# Mutating a nanobody against a PqqD family chaperone

The target is a lasso peptide biosynthesis PqqD family chaperone from Chloroflexota.

Target sequence, possibly a single domain: MITLKSSVVYNSQHVVATEVDQDVVILNSQSGKYFGLDEVGARVWELVQTPQRVEDIVETIYNEYDVDKQQCQEDLTLLLEQLQESGLVQVL

Starting nanobody, numbered sequentially like the target: QVQLVESGGGLVQVGGSLRLSCVVSGSFSSSYSMGWYRQAPGKRREMVADIRSTGTIYYAGSVKGRFTISRDNAKKTSYLQMNNVKPEDTGVYYCRLGDFDIYWGQGTQVTVSS

Backbone model:
Amino acid sequence: MITLKSSVVYNSQHVVATEVDQDVVILNSQSGKYFGLDEVGARVWELVQTPQRVEDIVETIYNEYDVDKQQCQEDLTLLLEQLQESGLVQVL
Amino acid sequence: QVQLVESGGGLVQVGGSLRLSCVVSGSFSSSYSMGWYRQAPGKRREMVADIRSTGTIYYAGSVKGRFTISRDNAKKTSYLQMNNVKPEDTGVYYCRLGDFDIYWGQGTQVTVSS
């Protein structure tokens, strides 16, 4: 499973991302699925364009928004697991 | 189909308060995130507050301590309580629903006057 010590990055071989009307829309070209991301999700997506430790993602988001840190950790870990299940992110 | 209808916008004096509501009609899941965004003239739409599907609440730093988001899943409604408003809070406020499937309302104008 994904933990704070995990390193993650987007799945560059099968993913095409674009902005539509200020929303980030991601296509998994292998599955044909589209995914839309809210602002926090889009920021996480921006960070995982290069390899990132999950704890560093959490620290970045925590510093950019007013949010409880422990809840932020849980929320972002779940988001990354969902992105992994959808083929958009891989664990290194 | 899913529709989002915002209400409660209008004119408010600096330092005053305003409460926005967003009612969802159609399909709804309590696991969807619900949020409020705003757009000032000539600027990009920015997140103000979001309740993510986990229940985690995020606020933009610019509204820290002044705005409160809440939701009532039984009524399919999210609320944005705006307190101690400032001129920079002027803009069109949009309700947003969903994480991967995204729905937007048409917006409600908030104008902060001195």

Every structure and binding outcome here comes from computed predictions of the interface, and none is measured.

## Step 1: Y58L

Can leucine stand in for the binder's CDR2 tyrosine? Y58L is predicted to bind far more weakly than the starting design. Y58 rests against target V40, Y65, V67, C72 and D75 and hydrogen-bonds to D75. Leucine offers neither ring nor hydroxyl, and the variant cannot be placed reliably on the target. The starting design remains the template, the best design so far.

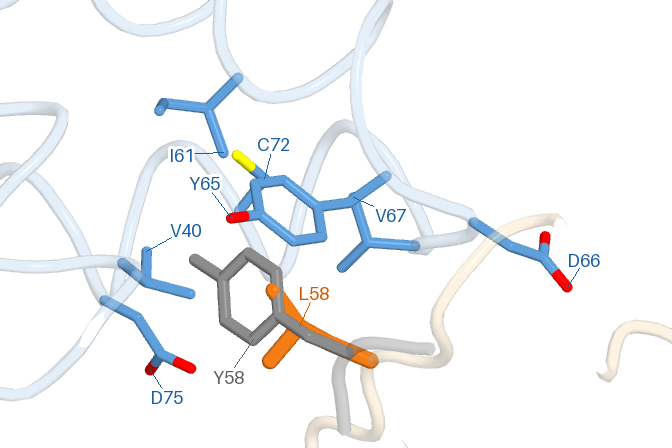
Y58L, with the old side chain gray, the new one orange, and target residues including V40, Y65 and D75 blue. Only one of the repeated predictions is pictured each time, with dashes for its possible hydrogen bonds; the discussion ignores those that don't recur across predictions.

## Step 2: R52H

What does histidine do at CDR2 position 52? R52H leaves predicted affinity about the same. The arginine's salt bridges to target D38 and D75 become hydrogen bonds, and histidine also touches target V40, while binder F100 loses target L37. These exchanges may roughly cancel. The template keeps R52.

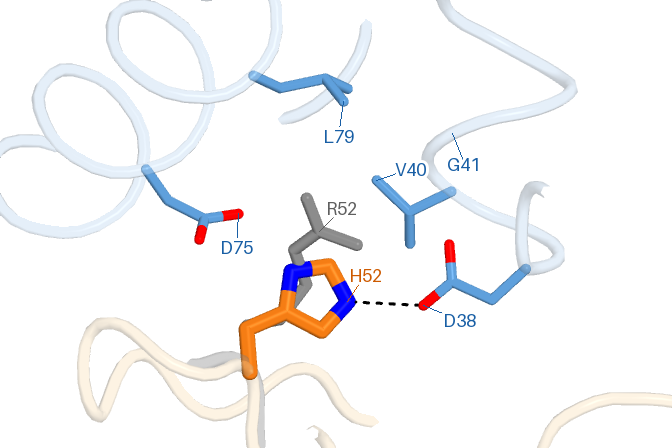
R52H beside target D38, V40 and D75.

## Step 3: T54S

Does a methyl group matter at CDR2 position 54? T54S is predicted to improve binding. Serine, like threonine, lies against target D75 and hydrogen-bonds to it, so the contacts do not explain the gain. T54S enters the template.

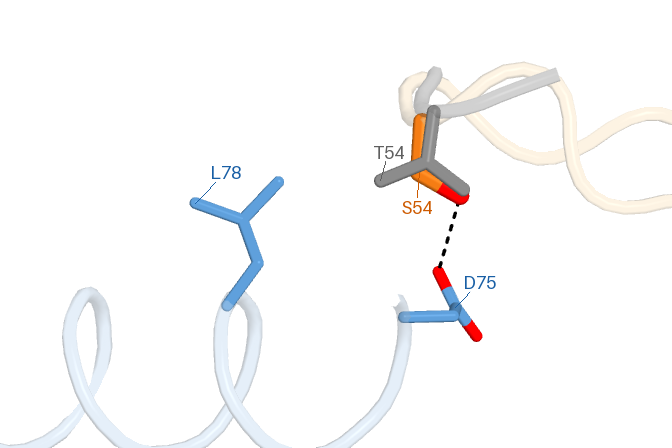
T54S with target D75 and L78.

## Step 4: I57V + Y58T + F100Y

What happens when CDR2 and CDR3 change together? Predicted affinity is much lower with I57V + Y58T + F100Y. In the template, I57 only grazes the target, Y58 is extensively packed, and F100 meets target F35 and L37. The variant has no dependable placement. Losing the Y58 ring is a plausible cause, given step 1, but the effects cannot be separated. The template stands.

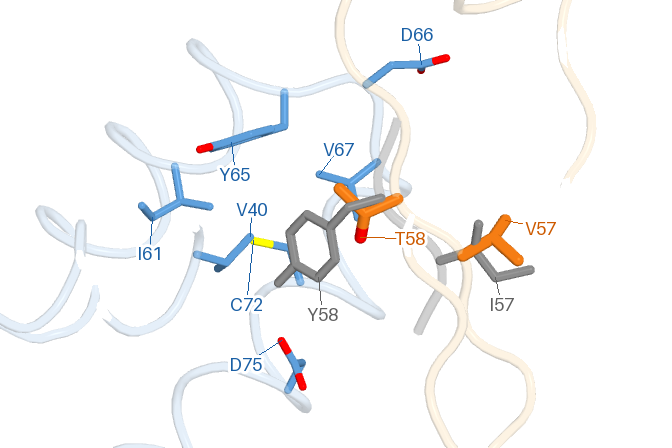
Y58T and I57V laid onto the earlier pose, near target V40, Y65, V67 and D75.

## Step 5: T56N + I57Y + Y59E

What if the neighbours of binder Y58 change instead? T56N + I57Y + Y59E comes out far behind in the prediction and is dropped. Template T56 hydrogen-bonds to the backbone of target Q71, and Y59 pairs backbones with target D66. A glutamate near D66 might be repelled, but the variant's position is too uncertain to show which mutation matters.

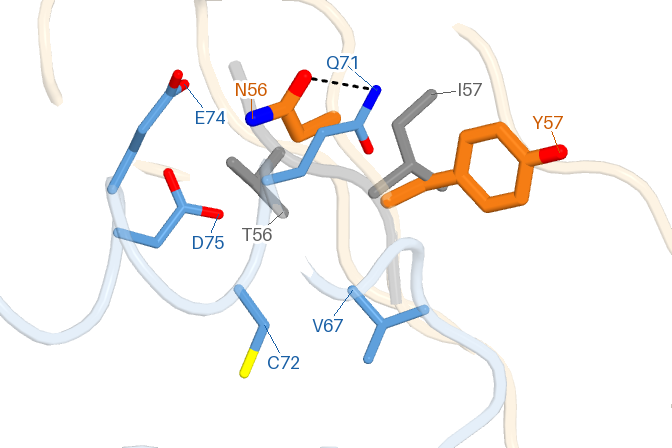
T56N and I57Y near target V67, Q71 and D75.

## Step 6: T56H + Y58V + F100Y

How do histidine and valine in CDR2 fare with tyrosine in CDR3? The modelled interaction gets much weaker with T56H + Y58V + F100Y. No trustworthy complex emerges. Valine is probably too short to fill binder Y58's place among target V40, Y65 and V67, though the other mutations may contribute. None is kept.

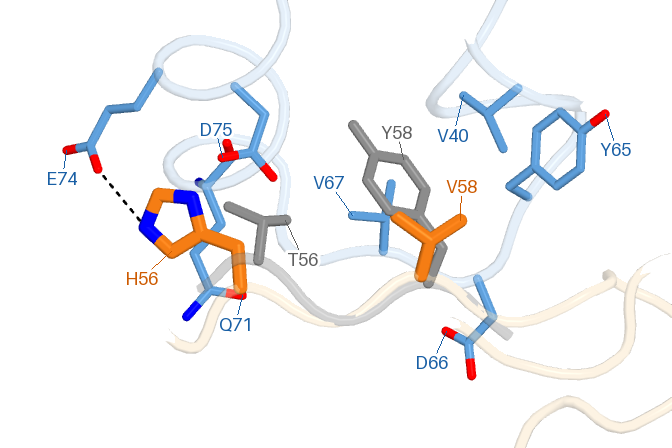
Y58V and T56H with target V40, Y65, Q71 and D75.

## Step 7: D50W + Y58S + D99T

What follows from replacing two binder aspartates along with Y58? D50W + Y58S + D99T is predicted to impair binding severely. Both aspartates sit near target D38, so removing them could ease repulsion. However, the step also adds a bulky tryptophan and removes the Y58 ring, and the new contacts cannot be read reliably. The template is unchanged.

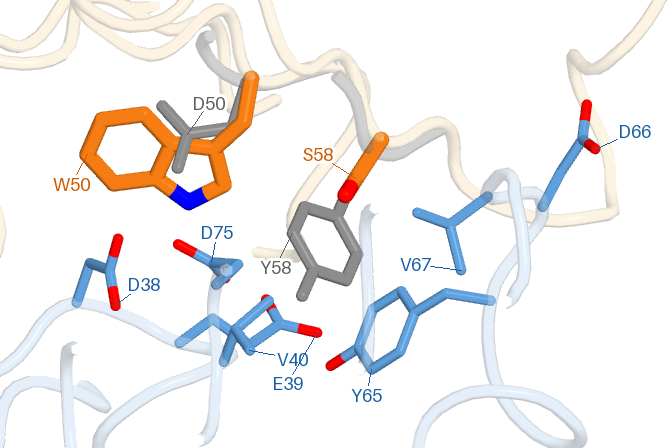
Y58S and D50W laid onto the earlier pose, near target D38, E39, V40 and Y65.

## Step 8: R52L + S54Y + F100I

How does the target receive leucine and tyrosine in CDR2, plus isoleucine in CDR3? R52L + S54Y + F100I is predicted to bind much more weakly and is set aside. Template R52 and S54 both make polar contacts with target D75, and R52 also pairs with target D38. Leucine cannot supply such bonds, which may matter, but without a dependable structure the cause stays open.

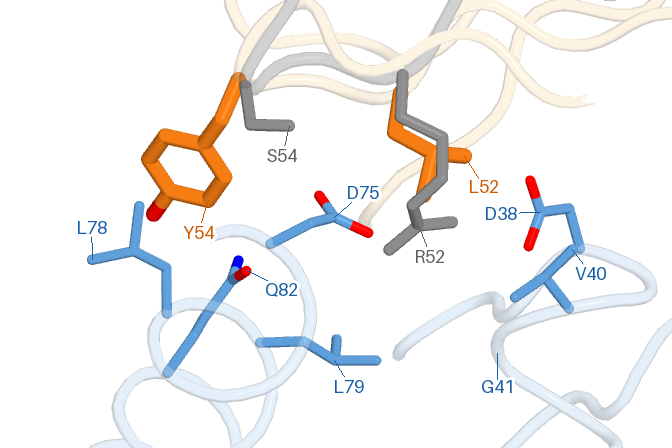
R52L and S54Y with target D38, D75, L78 and L79.

## Step 9: T56I

Does a purely hydrophobic side chain suit CDR2 position 56? Predicted affinity is lower with T56I. Isoleucine still touches target Q71 and D75, but the hydrogen bond to the Q71 backbone goes, and binder S54 loses its hold on D75. The larger side chain may unsettle this polar corner. T56 stays.

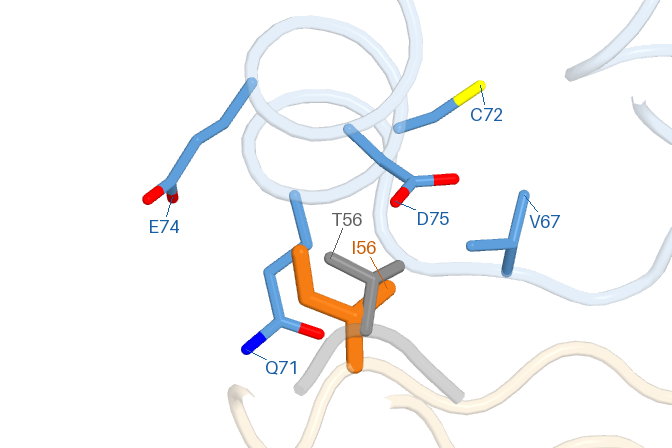
T56I beside target Q71, C72 and D75.

## Step 10: I102F

What does an aromatic ring do at CDR3 position 102? I102F is predicted to bind more tightly. Both side chains lie against target D23 and G36. The broad ring may cover that surface better, although the unchanged partners offer no clear explanation. The template now carries T54S + I102F.

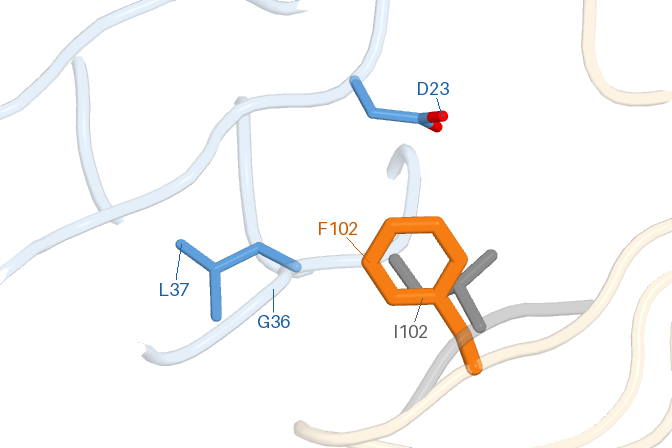
I102F with target D23, G36 and L37.

## Step 11: F100L

Can leucine replace the ring at CDR3 position 100? F100L comes out behind in the prediction. The template's F100 reaches target F35, L37, Q82 and L83. Leucine retains only F35 and the backbone hydrogen bond to target G36, and binder W104 stops packing against target D23. Thinner coverage of this largely hydrophobic patch is a likely reason. The template is unchanged.

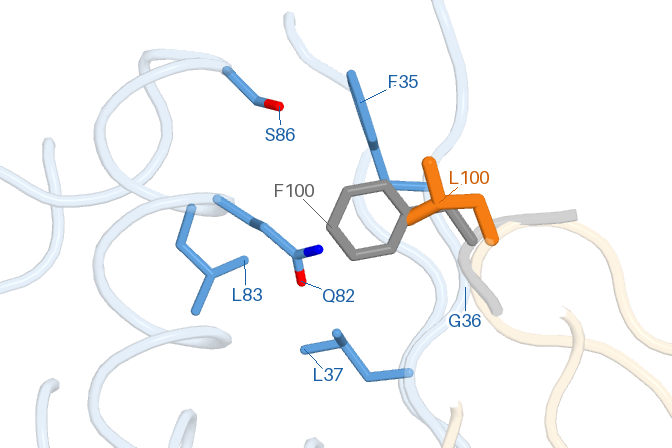
F100L near target F35, L37, Q82 and L83.

## Step 12: Y58R

How does arginine fare at binder position 58? With Y58R, the modelled interaction gets far weaker. Arginine could in principle pair with target D75, but no reliable arrangement is found. A flexible, charged side chain probably substitutes poorly for a ring against target V40, Y65 and V67. Y58 stays.

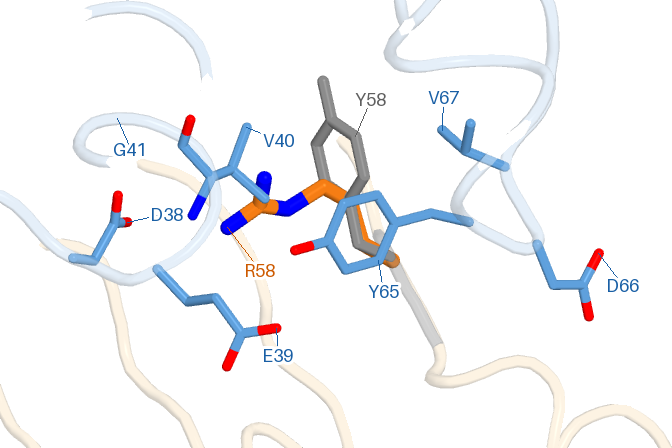
Y58R laid onto the earlier pose, among target D38, V40, Y65 and V67.

## Step 13: S54T + T56L + F102P

What if threonine returns to binder position 54, alongside a new leucine and proline? S54T + T56L + F102P has much lower predicted affinity. T54 makes no lasting contact, L56 gains target V67 but loses the bond to the Q71 backbone, and P102 only brushes target D23. Binder framework residue Y37 also leaves target E39 for Q22, suggesting a wider shift. The losses cannot be pinned on one mutation, and none is adopted.

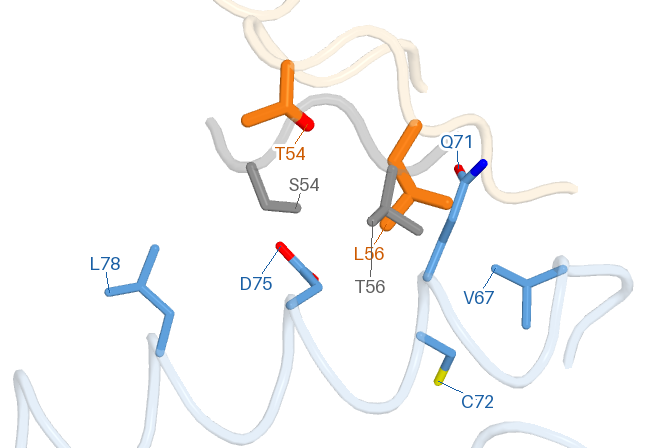
T56L and S54T with target V67, Q71, D75 and L78.

## Step 14: S54T + D99V + F100L

What if that threonine comes with valine and leucine in CDR3? S54T + D99V + F100L comes out ahead in the prediction. Where binder D99 only skimmed target G36, V99 rests on target D38 and forms a backbone hydrogen bond with it. L100 holds target F35, L83 and the G36 backbone but gives up L37 and Q82. In CDR2, T54 and T56 lose their hydrogen bonds to target D75 and Q71, respectively.

A neutral residue beside acidic D38 is a plausible source of the gain, especially as steps 3 and 11 favored serine and phenylalanine at the other positions. Still, D99V is not tested alone. All three mutations enter the template, undoing T54S.

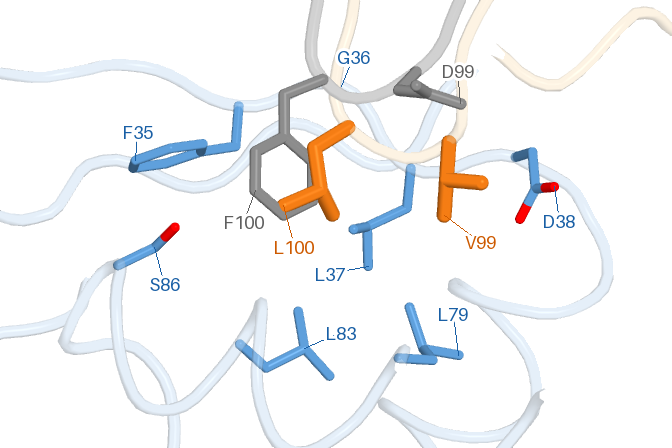
F100L and D99V with target F35, G36, D38 and L83.

## Step 15: F102P

What does proline alone do at binder position 102? F102P is predicted to impair binding. In this template, F102 covers target V25, Y34, F35 and G36, whereas proline keeps no consistent contact. Binder V99 also loses its backbone bond to target D38, so proline may distort the loop as well as remove packing. F102 stays.

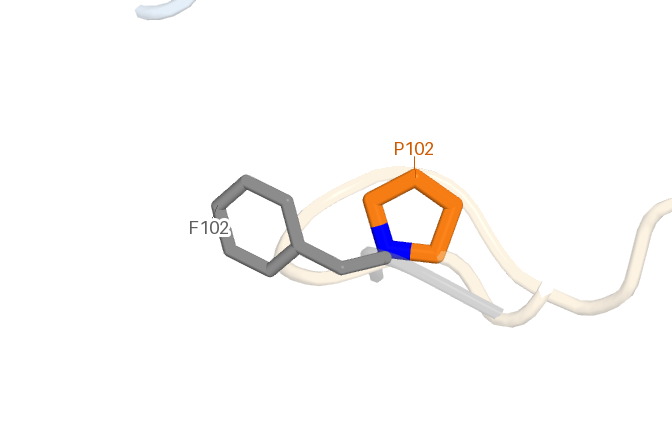
F102P with the old binder laid onto the new pose and no target residue close enough to draw.

## Step 16: T56M

Does a long, flexible side chain suit binder position 56? T56M is predicted to bind far more weakly. Methionine keeps threonine's contacts with target Q71 and D75 and adds V67 and C72, so the contacts do not account for the drop. Touching more residues need not mean fitting better. The template keeps T56.

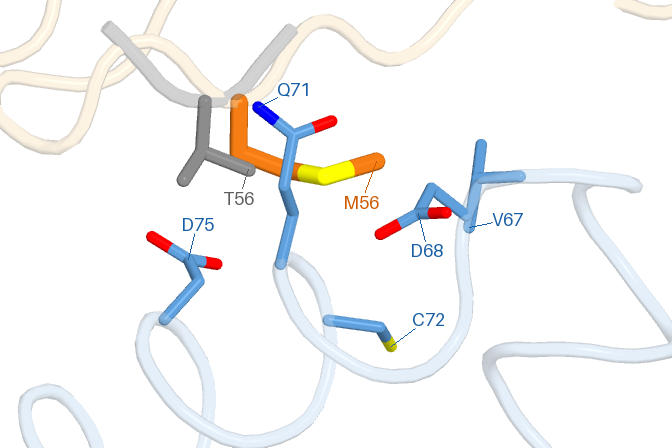
T56M among target V67, Q71, C72 and D75.

## Step 17: I57M + Y58G + F102M

How do two methionines and a glycine fare together? I57M + Y58G + F102M falls far behind in the prediction and is discarded. It removes two well-packed binder rings, one against target V40, Y65 and V67, the other against target V25, Y34 and F35. Either loss could matter, and the variant has no credible placement to distinguish them.

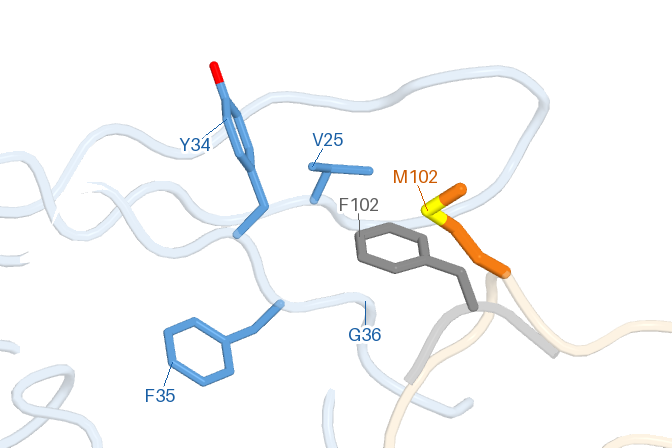
F102M laid onto the earlier pose, beside target V25, Y34, F35 and G36.

## Step 18: R52Y

Can tyrosine take over from the CDR2 arginine? Predicted affinity is far lower with R52Y. Salt bridges to target D38 and D75 give way to a hydrogen bond with D38 and mere packing against D75, and binder W104 loses its bond to target D23. Binder T54 and T56 gain bonds to D75, apparently without compensating. Histidine bonded to both aspartates in an earlier template, so bridging the pair may matter more than charge itself. R52 stays.

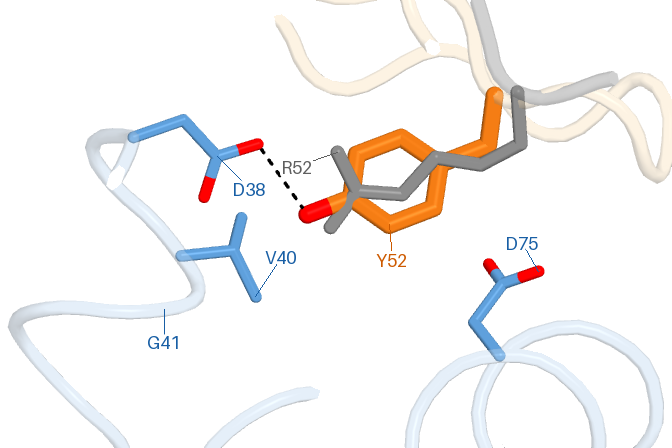
R52Y with target D38, V40 and D75.

## Step 19: Y58M

Can methionine fill the space of binder Y58? The modelled interaction gets much weaker with Y58M. Methionine reaches target V40 and V67 but loses Y65 and D75, including the hydrogen bond, while binder V99 lets go of target D38. Hydrophobic character alone seems insufficient here. The template keeps Y58.

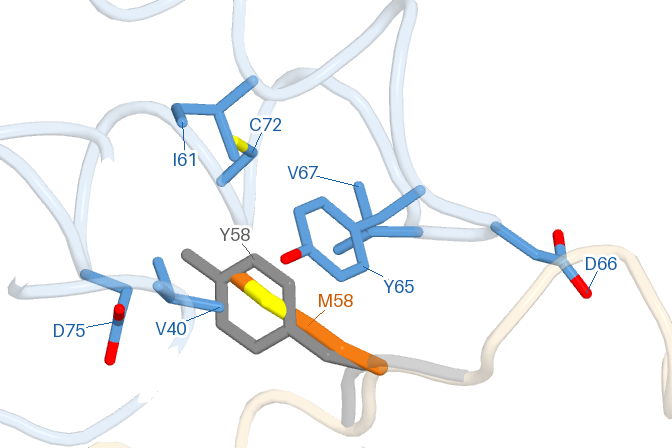
Y58M among target V40, Y65, V67 and D75.

## The resulting design: D99V + F100L + I102F

The best design is the template from step 14, which is predicted to bind far more tightly than the starting nanobody.

Final sequence: QVQLVESGGGLVQVGGSLRLSCVVSGSFSSSYSMGWYRQAPGKRREMVADIRSTGTIYYAGSVKGRFTISRDNAKKTSYLQMNNVKPEDTGVYYCRLGVLDFYWGQGTQVTVSS

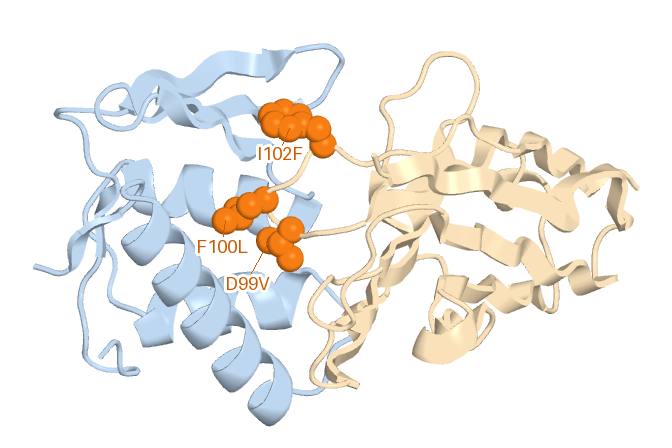
The whole final complex, with the target pale blue, the binder pale orange, and D99V, F100L and I102F as orange spheres.

## What this target wants from a binder

In CDR2, the predictions favor tyrosine at 58, with its ring against target V40, Y65 and V67 and a hydrogen bond to D75. Every replacement tried falls far behind, though none is aromatic. Binder position 52 favors a residue that bonds to both target D38 and D75, as arginine and histidine do. Small hydroxyl-bearing residues suit binder positions 54 and 56.

In CDR3, the predictions favor hydrophobic side chains on a backbone that hydrogen-bonds to target G36 and D38. Phenylalanine at 102 has direct support and ends up against target V25, Y34 and F35. Valine at 99 and leucine at 100 are supported only in combination with S54T, and as a single change leucine trails phenylalanine at 100.

The binder framework also contributes, although no step varies it: Y37 and M47 meet target E39, R44 pairs with target E19, and W104 bonds to target D23.

The predictions argue against removing the binder's Y58 ring, placing isoleucine or methionine at 56, tyrosine at 52, or proline at 102.